Antibody Fv mutants against integration host factor subunit beta

The target is integration host factor subunit beta from Myxococcales, possibly a single domain of it: MTKSELIEEVASKAPEISRRDIEIIVNTIFDSMTLALARHDRIEIRGFGSFTAKERRARDARNPRTGESVSVPRKWVPFFTVGKELRERINSNPQPLDAPAAVATPEPVVTGGDDSSGGF

The starting heavy (HC) and light (LC) variable domains, each numbered sequentially, are: VH: QVQLKESGPGLVAPSQSLSITCTVSGFSLTNYIVNWIRQPPGKGLEWLGMILSDGTTDYNSALKSRLSITKDNSKSQVFLKMNSLQTDDTARYYCAREDFVILIGIYLGYWGQGTLVTVSA VL: DIQMTQTTSSLSASLGDRVTISCRASHDIQKQLNWYQQKPDGTLKLLIYYASKLQSGVPSRFSGSGSGTDYSLTISNLEQEDVATYFCQQTFTDVSTFGGGTKLEIK

Computed backbone of the complex, before any changes:
């Protein structure tokens, strides 16, 4: 799911709000999170999880497709810690939601604090 | 205000151990890495080591066998210990807080004033 | 370990000059290179991080460049307060290293 697809999903569930206003809200949320991490602040979202900056030591890593060693620089990276409530919702069979009322579950950041090497 | 201050013995005899305390204020040692650097008189900077937020350490490879860096998070203190001192360990010793820009880089943003340690018989 | 080399240990220049200080790494450090200024009284200050990014409060006459193994610090319009020793530092590896320093004096 891309940011544009998230915006479309939110727009479909809130038809009384213009698409432009939804786009501003979504962008403001992510911009605010970016600024908080740049200030070395913790982002805590109750019932969901938290985002912090975490130190990554230099080490050799392996390319997951080829198995080859690569050197990675020492950097600080964004790191997500999943909250208990979100973890339980992901691992359960959630109740189906009708399309107009469905709350989109954000795609979880499963790579928690993964490096700045550009790995996705 | 972020501050770091080194406190050391001044004069130490050869073969003894050096102990220096870096007292920090304005930030938590659970959130920042502290580096140790020294400068012999008339010479350049030599990186000694660092202690990470979680307490793990890295040391200058040439000095590793003689160095120990520890900390007490509740007292806001970082400790440098160096064994088996020689006269060429005479230097000004600095502690510095490591700063960062996420995904970009790491640098030493705040330095102590340094403390002179002389190793002499 | 990564060796950092500043081949010029001392240089002398006139006020208003443009000077360039070189730093070379033994290995590719992917711009993980910082520049520090040490004043004659021993105080240290960050000038440049990530090869070229100017630290807040540092005059714009300071600039950094380079990639891979070769880096440089440039001071335009040299001023009296620029009398100092300049050190590069790599932060690519867990074991960090400094260059030997370049002492700048005004003629």
């Amino acid at each position: 799911m891309t940011k544009s697809e998230l915006i479309e999903e939110v727009a479909s569930k809130a038809p009384e709000i213009s698409r432009r206003d939804i786009e501003i809200i979504v962008n403001t949320i992510f911009d605010s999170m970016t600024l908080a991490l740049a200030r070395h602040d913790r982002i805590e979202i109750r019932g969901f999880g938290s985002f912090t900056a975490k130190e990554r030591r230099a080490r050799d890593a392996r390319n997951p497709r080829t198995g080859e060693s690569v050197s990675v620089p020492r950097k600080w990276v964004p790191f997500f810690t999943v909250g208990k409530e979100l973890r339980e919702r992901i691992n359960s069979n959630p109740q189906p939601l009708d399309a107009p009322a469905a709350v989109a579950t954000p795609e979880p950041v499963v790579t928690g604090g993964d490096d700045s090497s550009g790995g996705f | 205000q972020v501050q770091l201050k080194e406190s050391g013995p001044g004069l130490v005899a050869p073969s003894q151990s050096l102990s220096i305390t870096c007292t920090v204020s304005g930030f938590s040692l659970t959130n920042y890495i502290v580096n140790w650097i020294r400068q012999p008189p008339g010479k350049g900077l030599e990186w000694l080591g660092m202690i990470l937020s979680d307490g793990t350490t890295d040391y200058n490879s040439a000095l590793k066998s003689r160095l120990s860096i520890t900390k007490d998070n509740s007292k806001s203190q970082v400790f440098l210990k160096m064994n088996s001192l020689q006269t060429d360990d005479t230097a000004r010793y600095y502690c510095a807080r490591e700063d960062f820009v996420i995904l970009i880089g790491i640098y030493l943003g705040y330095w102590g004033q340094g403390t002179l340690v002389t190793v002499s018989a | 370990d990564i060796q950092m080399t500043q081949t010029t240990s001392s240089l002398s220049a006139s006020l208003g000059d443009r000077v360039t200080i070189s730093c070379r790494a033994s290995h590719d450090i992917q711009k993980q290179l910082n520049w520090y200024q040490q004043k004659p009284d021993g105080t240290l200050k960050l000038l440049i991080y990530y090869a070229s990014k100017l630290q807040s409060g540092v005059p714009s006459r300071f600039s950094g460049s380079g990639s891979g193994t070769d880096y440089s610090l440039t001071i335009s319009n040299l001023e009296q307060e620029d009398v100092a020793t300049y050190f590069c530092q790599q932060t690519f590896t867990d074991v960090s290293t400094f260059g030997g320093g370049t002492k700048l004096e005004i003629k």

All structures and binding outcomes here are computed predictions, and none comes from an experiment.

The first mutant is HC L52N. HC Leu52, in CDR-H2, only grazes target Glu55 and Arg57. The replacement is predicted to diminish binding, and the model cannot place the mutant with confidence. Such light contact does little to explain the loss, though leucine may support the loop in a way that the more polar asparagine does not.

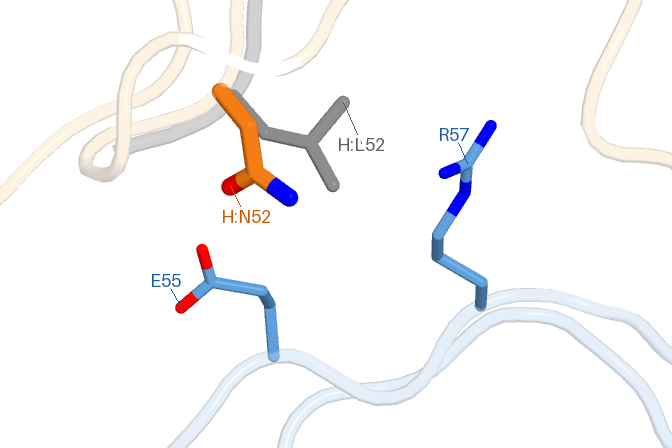
HC L52N is laid onto the parent pose beside target Glu55 and Arg57, with the old side chain in gray, the new one in orange and target residues in blue. Dashes in these pictures mark polar contacts in a single prediction; the text counts only contacts that most of the models share.

LC D94L replaces a CDR-L3 aspartate that rests against target Arg57, forms a salt bridge with it and hydrogen bonds to the backbone of target Ala58. The calculation strongly disfavors this mutant and finds no reliable pose. A leucine side chain offers neither a negative charge nor a hydrogen bond acceptor, so it probably cannot stand in for the carboxylate.

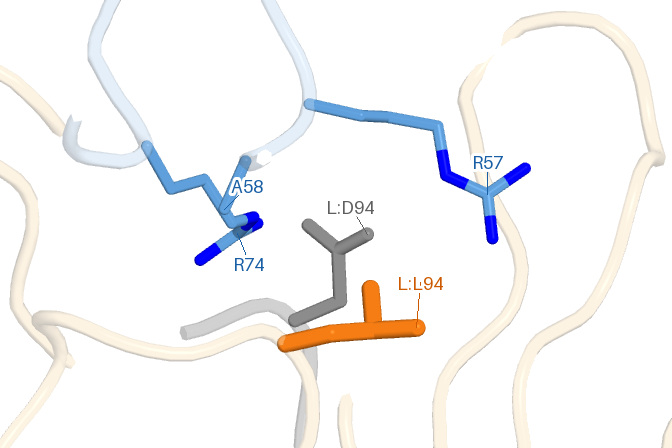
LC D94L is overlaid on the parent pose with target Arg57, Ala58 and Arg74.

One position earlier, LC T93P changes a threonine that brushes target Ala58 and Arg74. It is predicted to be harmful, and the binding mode becomes uncertain. Proline restricts the backbone and removes its amide hydrogen, which could disturb the neighboring LC Phe92 and Asp94, both in direct contact with the target.

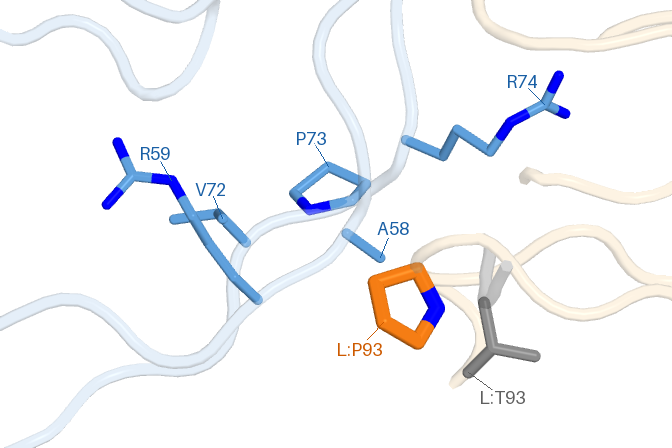
LC T93P appears on the parent pose among target Ala58, Arg59, Val72, Pro73 and Arg74.

In CDR-H3, HC I102H replaces an isoleucine lying against target Leu37, Ala53, Val77 and Pro78. Binding is predicted to weaken, with no dependable structure for the complex. Those target side chains are all nonpolar, and a polar imidazole is probably a poor match for them. The parent sequence is still the starting design.

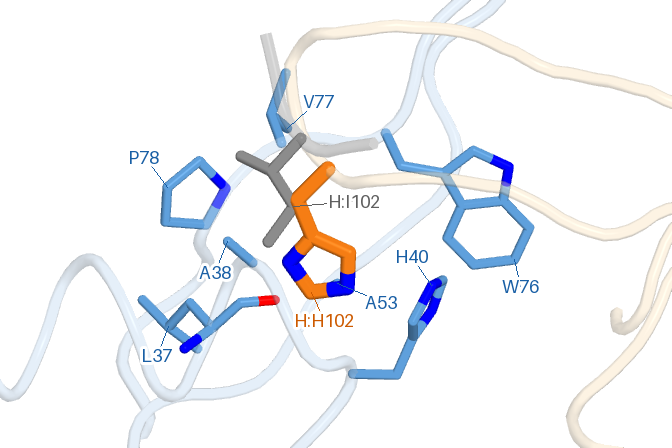
HC I102H is shown with target Leu37, Ala38, His40, Ala53, Trp76, Val77 and Pro78.

LC F92Y adds a hydroxyl to a CDR-L3 ring that sits on target Ser71 and Pro73, while the residue's backbone hydrogen bonds to that of target Arg74. The calculation disfavors the replacement and does not settle on a pose. Tyrosine could keep the backbone bond, so the hydroxyl may lack either room or a partner.

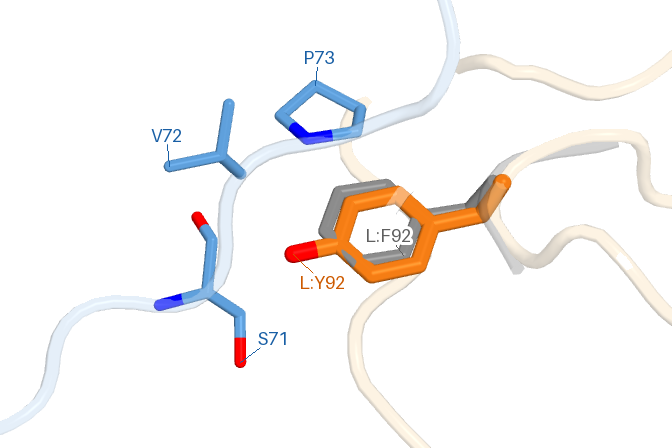
LC F92Y is drawn next to target Ser71, Val72 and Pro73.

HC I102P returns to the isoleucine that touches target Leu37, Ala53, Val77 and Pro78. This replacement is predicted to boost binding greatly, and the mutant becomes the parent sequence. The proline keeps the contact with target Leu37 but exchanges the others for Thr34 and Ala38 on the same helix. HC Phe100 also gains target Leu37 and Ala38, and HC Asn31 now packs against target His40, while HC Ile33 loses touch with target Glu55. A compact, nonpolar ring that stiffens the loop plausibly seats CDR-H3 better against the helix, something histidine would not offer.

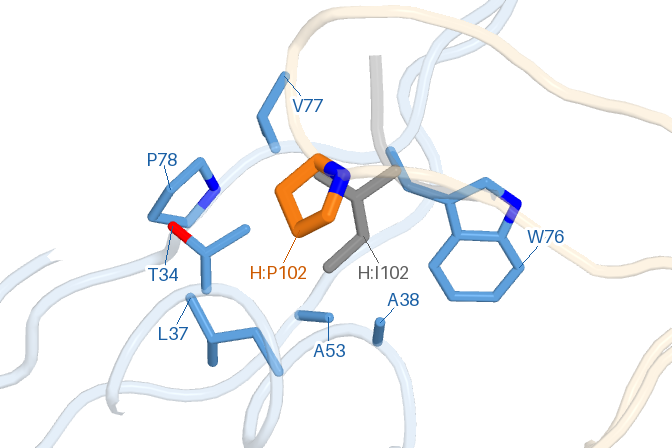
HC I102P is shown amid target Thr34, Leu37, Ala38, Ala53, Trp76, Val77 and Pro78.

HC Y32N shrinks a CDR-H1 tyrosine that leans on target His40. The mutant is predicted to bind less well than its parent. The asparagine still touches the histidine and even hydrogen bonds to it, but HC Pro102 loses its contact with target Thr34. The broad aromatic ring may help position the heavy chain loops, and a new hydrogen bond does not appear to make up for it.

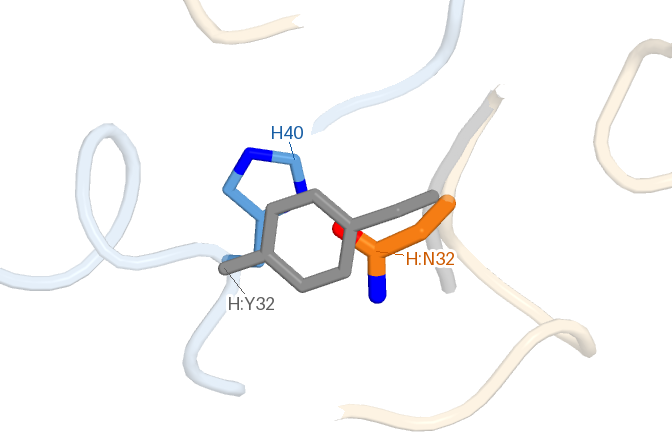
HC Y32N is seen beside target His40, with the parent laid onto the mutant's pose.

HC F100Y alters the CDR-H3 phenylalanine surrounded by target Leu37, Ala38, His40, Ala53 and Trp76. It is predicted to be very harmful, and no trustworthy pose emerges. The site is largely hydrophobic, so the likely cost is crowding or burying a hydroxyl that has given up its hydrogen bonds to water.

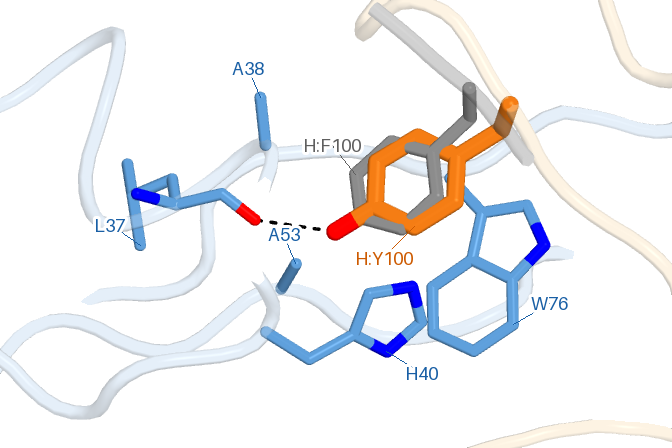
HC F100Y is shown among target Leu37, Ala38, His40, Ala53 and Trp76.

HC N31K replaces a CDR-H1 asparagine that packs against target His40 and shares a backbone hydrogen bond with it. The calculation favors this mutant, so Lys31 joins Pro102 in the HC of the parent sequence. The lysine makes the same contacts, which leaves the gain unexplained by them. Its positive charge may be attracted to nearby target Asp41, although this model shows no salt bridge.

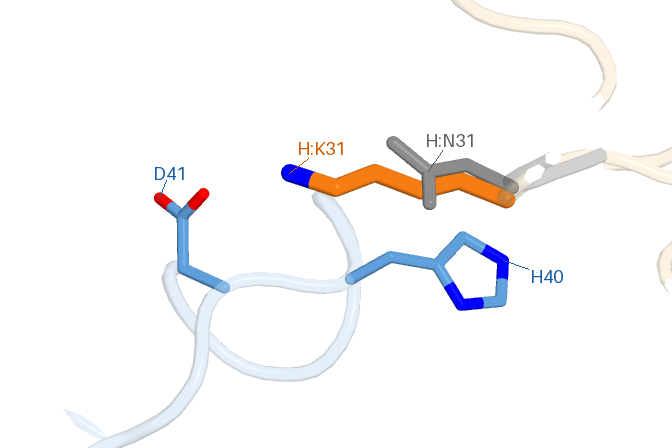
HC N31K is drawn with target His40 and Asp41.

HC E98W replaces a CDR-H3 glutamate that forms a salt bridge with target Arg74 and a hydrogen bond with target Trp76. Predicted binding falls sharply, and the model gives no convincing arrangement of the complex. Tryptophan cannot supply the negative charge, and its bulk probably crowds a site suited to a carboxylate.

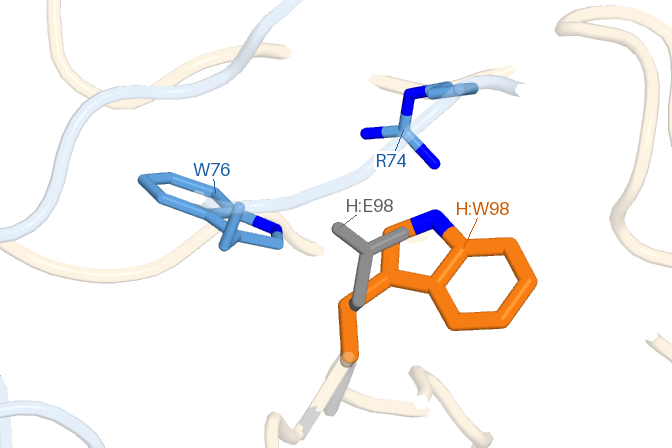
HC E98W is superposed on the parent pose near target Arg74 and Trp76.

HC K31H changes the recently added lysine, with its packing and backbone hydrogen bond to target His40. The replacement is predicted to diminish binding, even though histidine keeps both interactions. Contacts again fail to separate the variants. Asparagine and the mostly neutral histidine both trail lysine, which is consistent with a preference for positive charge or a long, flexible side chain.

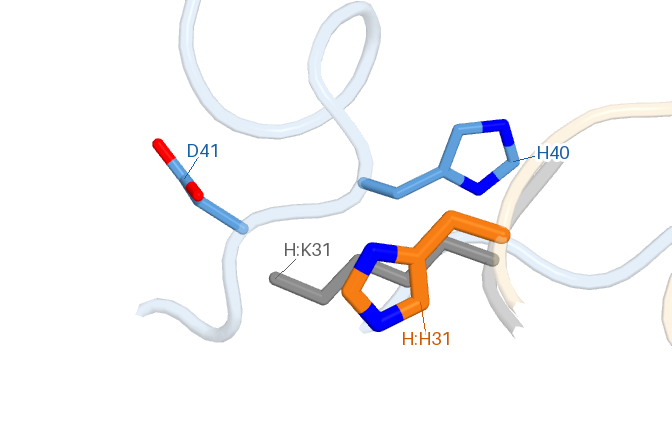
HC K31H is shown alongside target His40 and Asp41.

HC L103G removes a CDR-H3 side chain that covers target Val77 and Pro78, at a position whose backbone hydrogen bonds to target Lys75 and to the backbone of target Trp76. The mutant is heavily disfavored by the calculation, and its pose is unresolved. Glycine can in principle make the same backbone bonds. However, it offers almost no hydrophobic surface, and its flexibility probably makes pairing with the target strand more costly.

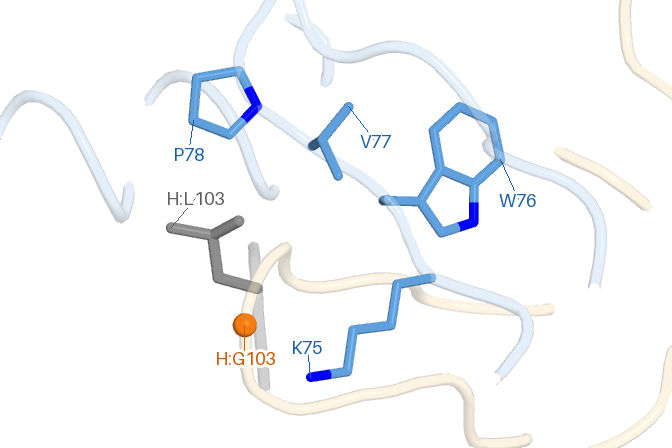
HC L103G is laid over the parent pose along target Lys75, Trp76, Val77 and Pro78.

In CDR-L1, LC Q30P replaces a glutamine that hydrogen bonds to the backbone of target Ser71. It is predicted to diminish binding severely. The proline makes no consistent contact with the target. Losing the hydrogen bond probably contributes, and the rigid ring may also distort the loop.

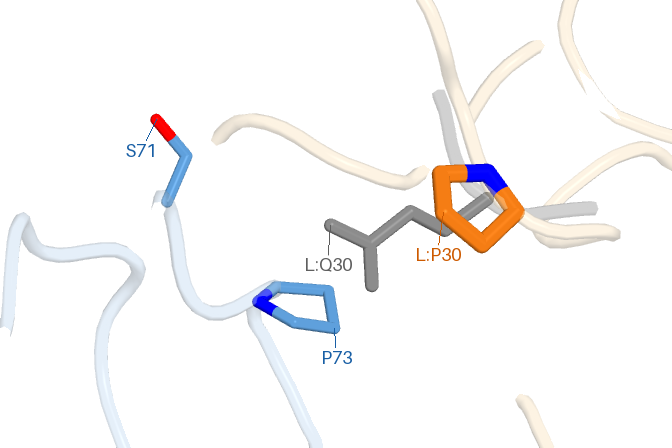
LC Q30P is drawn near target Ser71 and Pro73.

HC D58F exchanges a CDR-H2 aspartate, salt-bridged to target Arg57, for an aromatic residue. The calculation disfavors it. The phenylalanine does pack against the arginine, but this seems a poor substitute for the charge pair. The acidic groups also shift, so that target Glu55 lies close to HC Glu98 instead of LC Asp94, trading one possible repulsion for another.

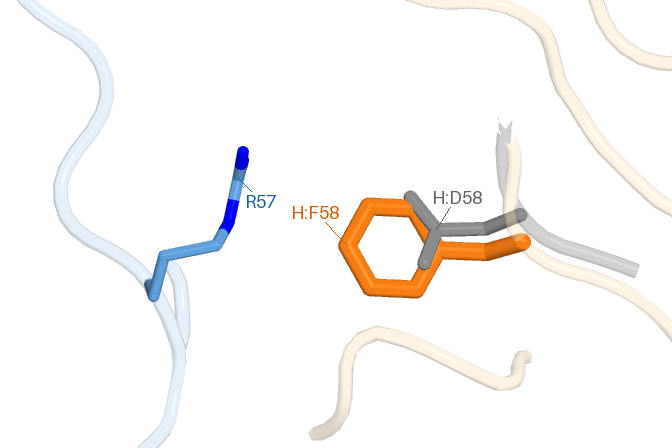
HC D58F is shown beside target Arg57.

HC F100Y is now tried in the parent sequence that carries HC Lys31, where the phenylalanine still contacts target Leu37, Ala38, His40, Ala53 and Trp76. Once more it is predicted to be very harmful and yields no reliable pose. The agreement between the two backgrounds supports the inference that this site has no place for the hydroxyl.

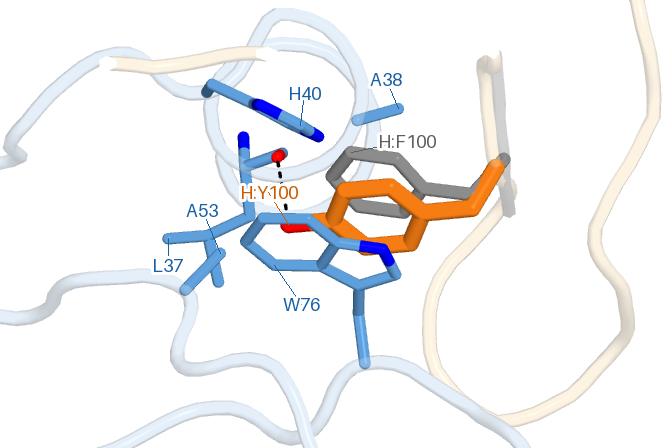
HC F100Y in the HC Lys31 background is shown with target Leu37, Ala38, His40, Ala53 and Trp76.

LC D94K reverses the charge of the aspartate that packs and pairs with target Arg57, hydrogen bonds to the backbone of target Ala58 and sits near the like charge of target Glu55. The calculation strongly disfavors the reversal. The lysine keeps none of the favorable contacts and puts a positive charge close to the arginine. HC Lys31 gains a salt bridge to target Asp41, but HC Pro102 loses target Leu37 and LC Phe92 loses target Val72. Taken with the leucine mutant, this suggests that the carboxylate is valuable despite its acidic neighbor.

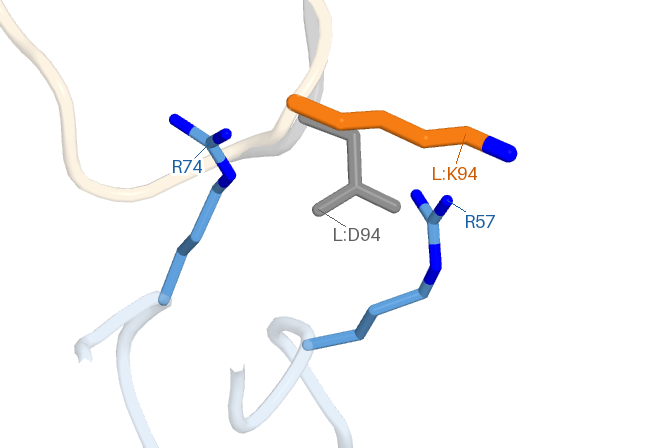
LC D94K is seen with target Arg57 and Arg74, with the parent laid onto the mutant's pose.

The best design overall is HC N31K+I102P with an unchanged LC. It is predicted to bind far better than the starting design, and its modelled interface is of moderate confidence. Its sequence is: VH: QVQLKESGPGLVAPSQSLSITCTVSGFSLTKYIVNWIRQPPGKGLEWLGMILSDGTTDYNSALKSRLSITKDNSKSQVFLKMNSLQTDDTARYYCAREDFVPLIGIYLGYWGQGTLVTVSA VL: DIQMTQTTSSLSASLGDRVTISCRASHDIQKQLNWYQQKPDGTLKLLIYYASKLQSGVPSRFSGSGSGTDYSLTISNLEQEDVATYFCQQTFTDVSTFGGGTKLEIK

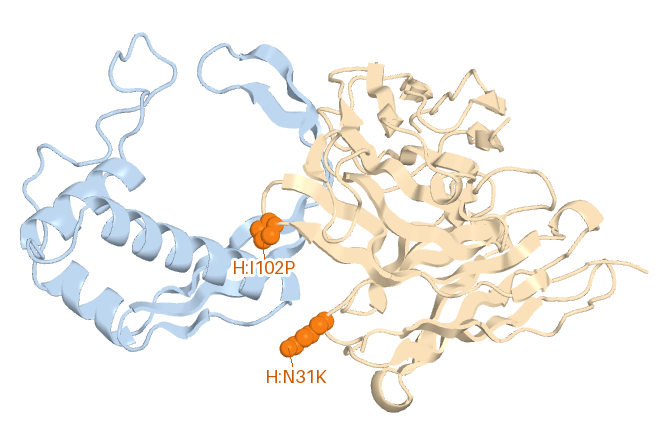
The whole final complex shows the target in pale blue and the antibody in pale orange, with the HC N31K+I102P side chains as orange spheres.

For this target, the predictions favor a nonpolar CDR-H3 spanning the helix around target Leu37 and the strand around target Trp76. That means phenylalanine at HC 100, proline at HC 102, and leucine at HC 103 with its backbone paired to the strand. They also favor carboxylates facing the target's arginines, with HC Glu98 at Arg74, and HC Asp58 and LC Asp94 at Arg57. Beside target His40, HC Lys31 and the aromatic HC Tyr32 are preferred, while LC Gln30 and Phe92 hold the stretch from target Ser71 to Arg74. HC Leu52 is worth keeping despite its slight contact.

The calculations argue against adding hydroxyls to the two phenylalanines, putting histidine at HC 31 or 102, trimming HC 32 or 103, and neutralizing or reversing the acidic residues that meet the arginines. Proline's predicted benefit is specific to HC 102 among the positions tried, and it is best avoided at LC 30 and 93.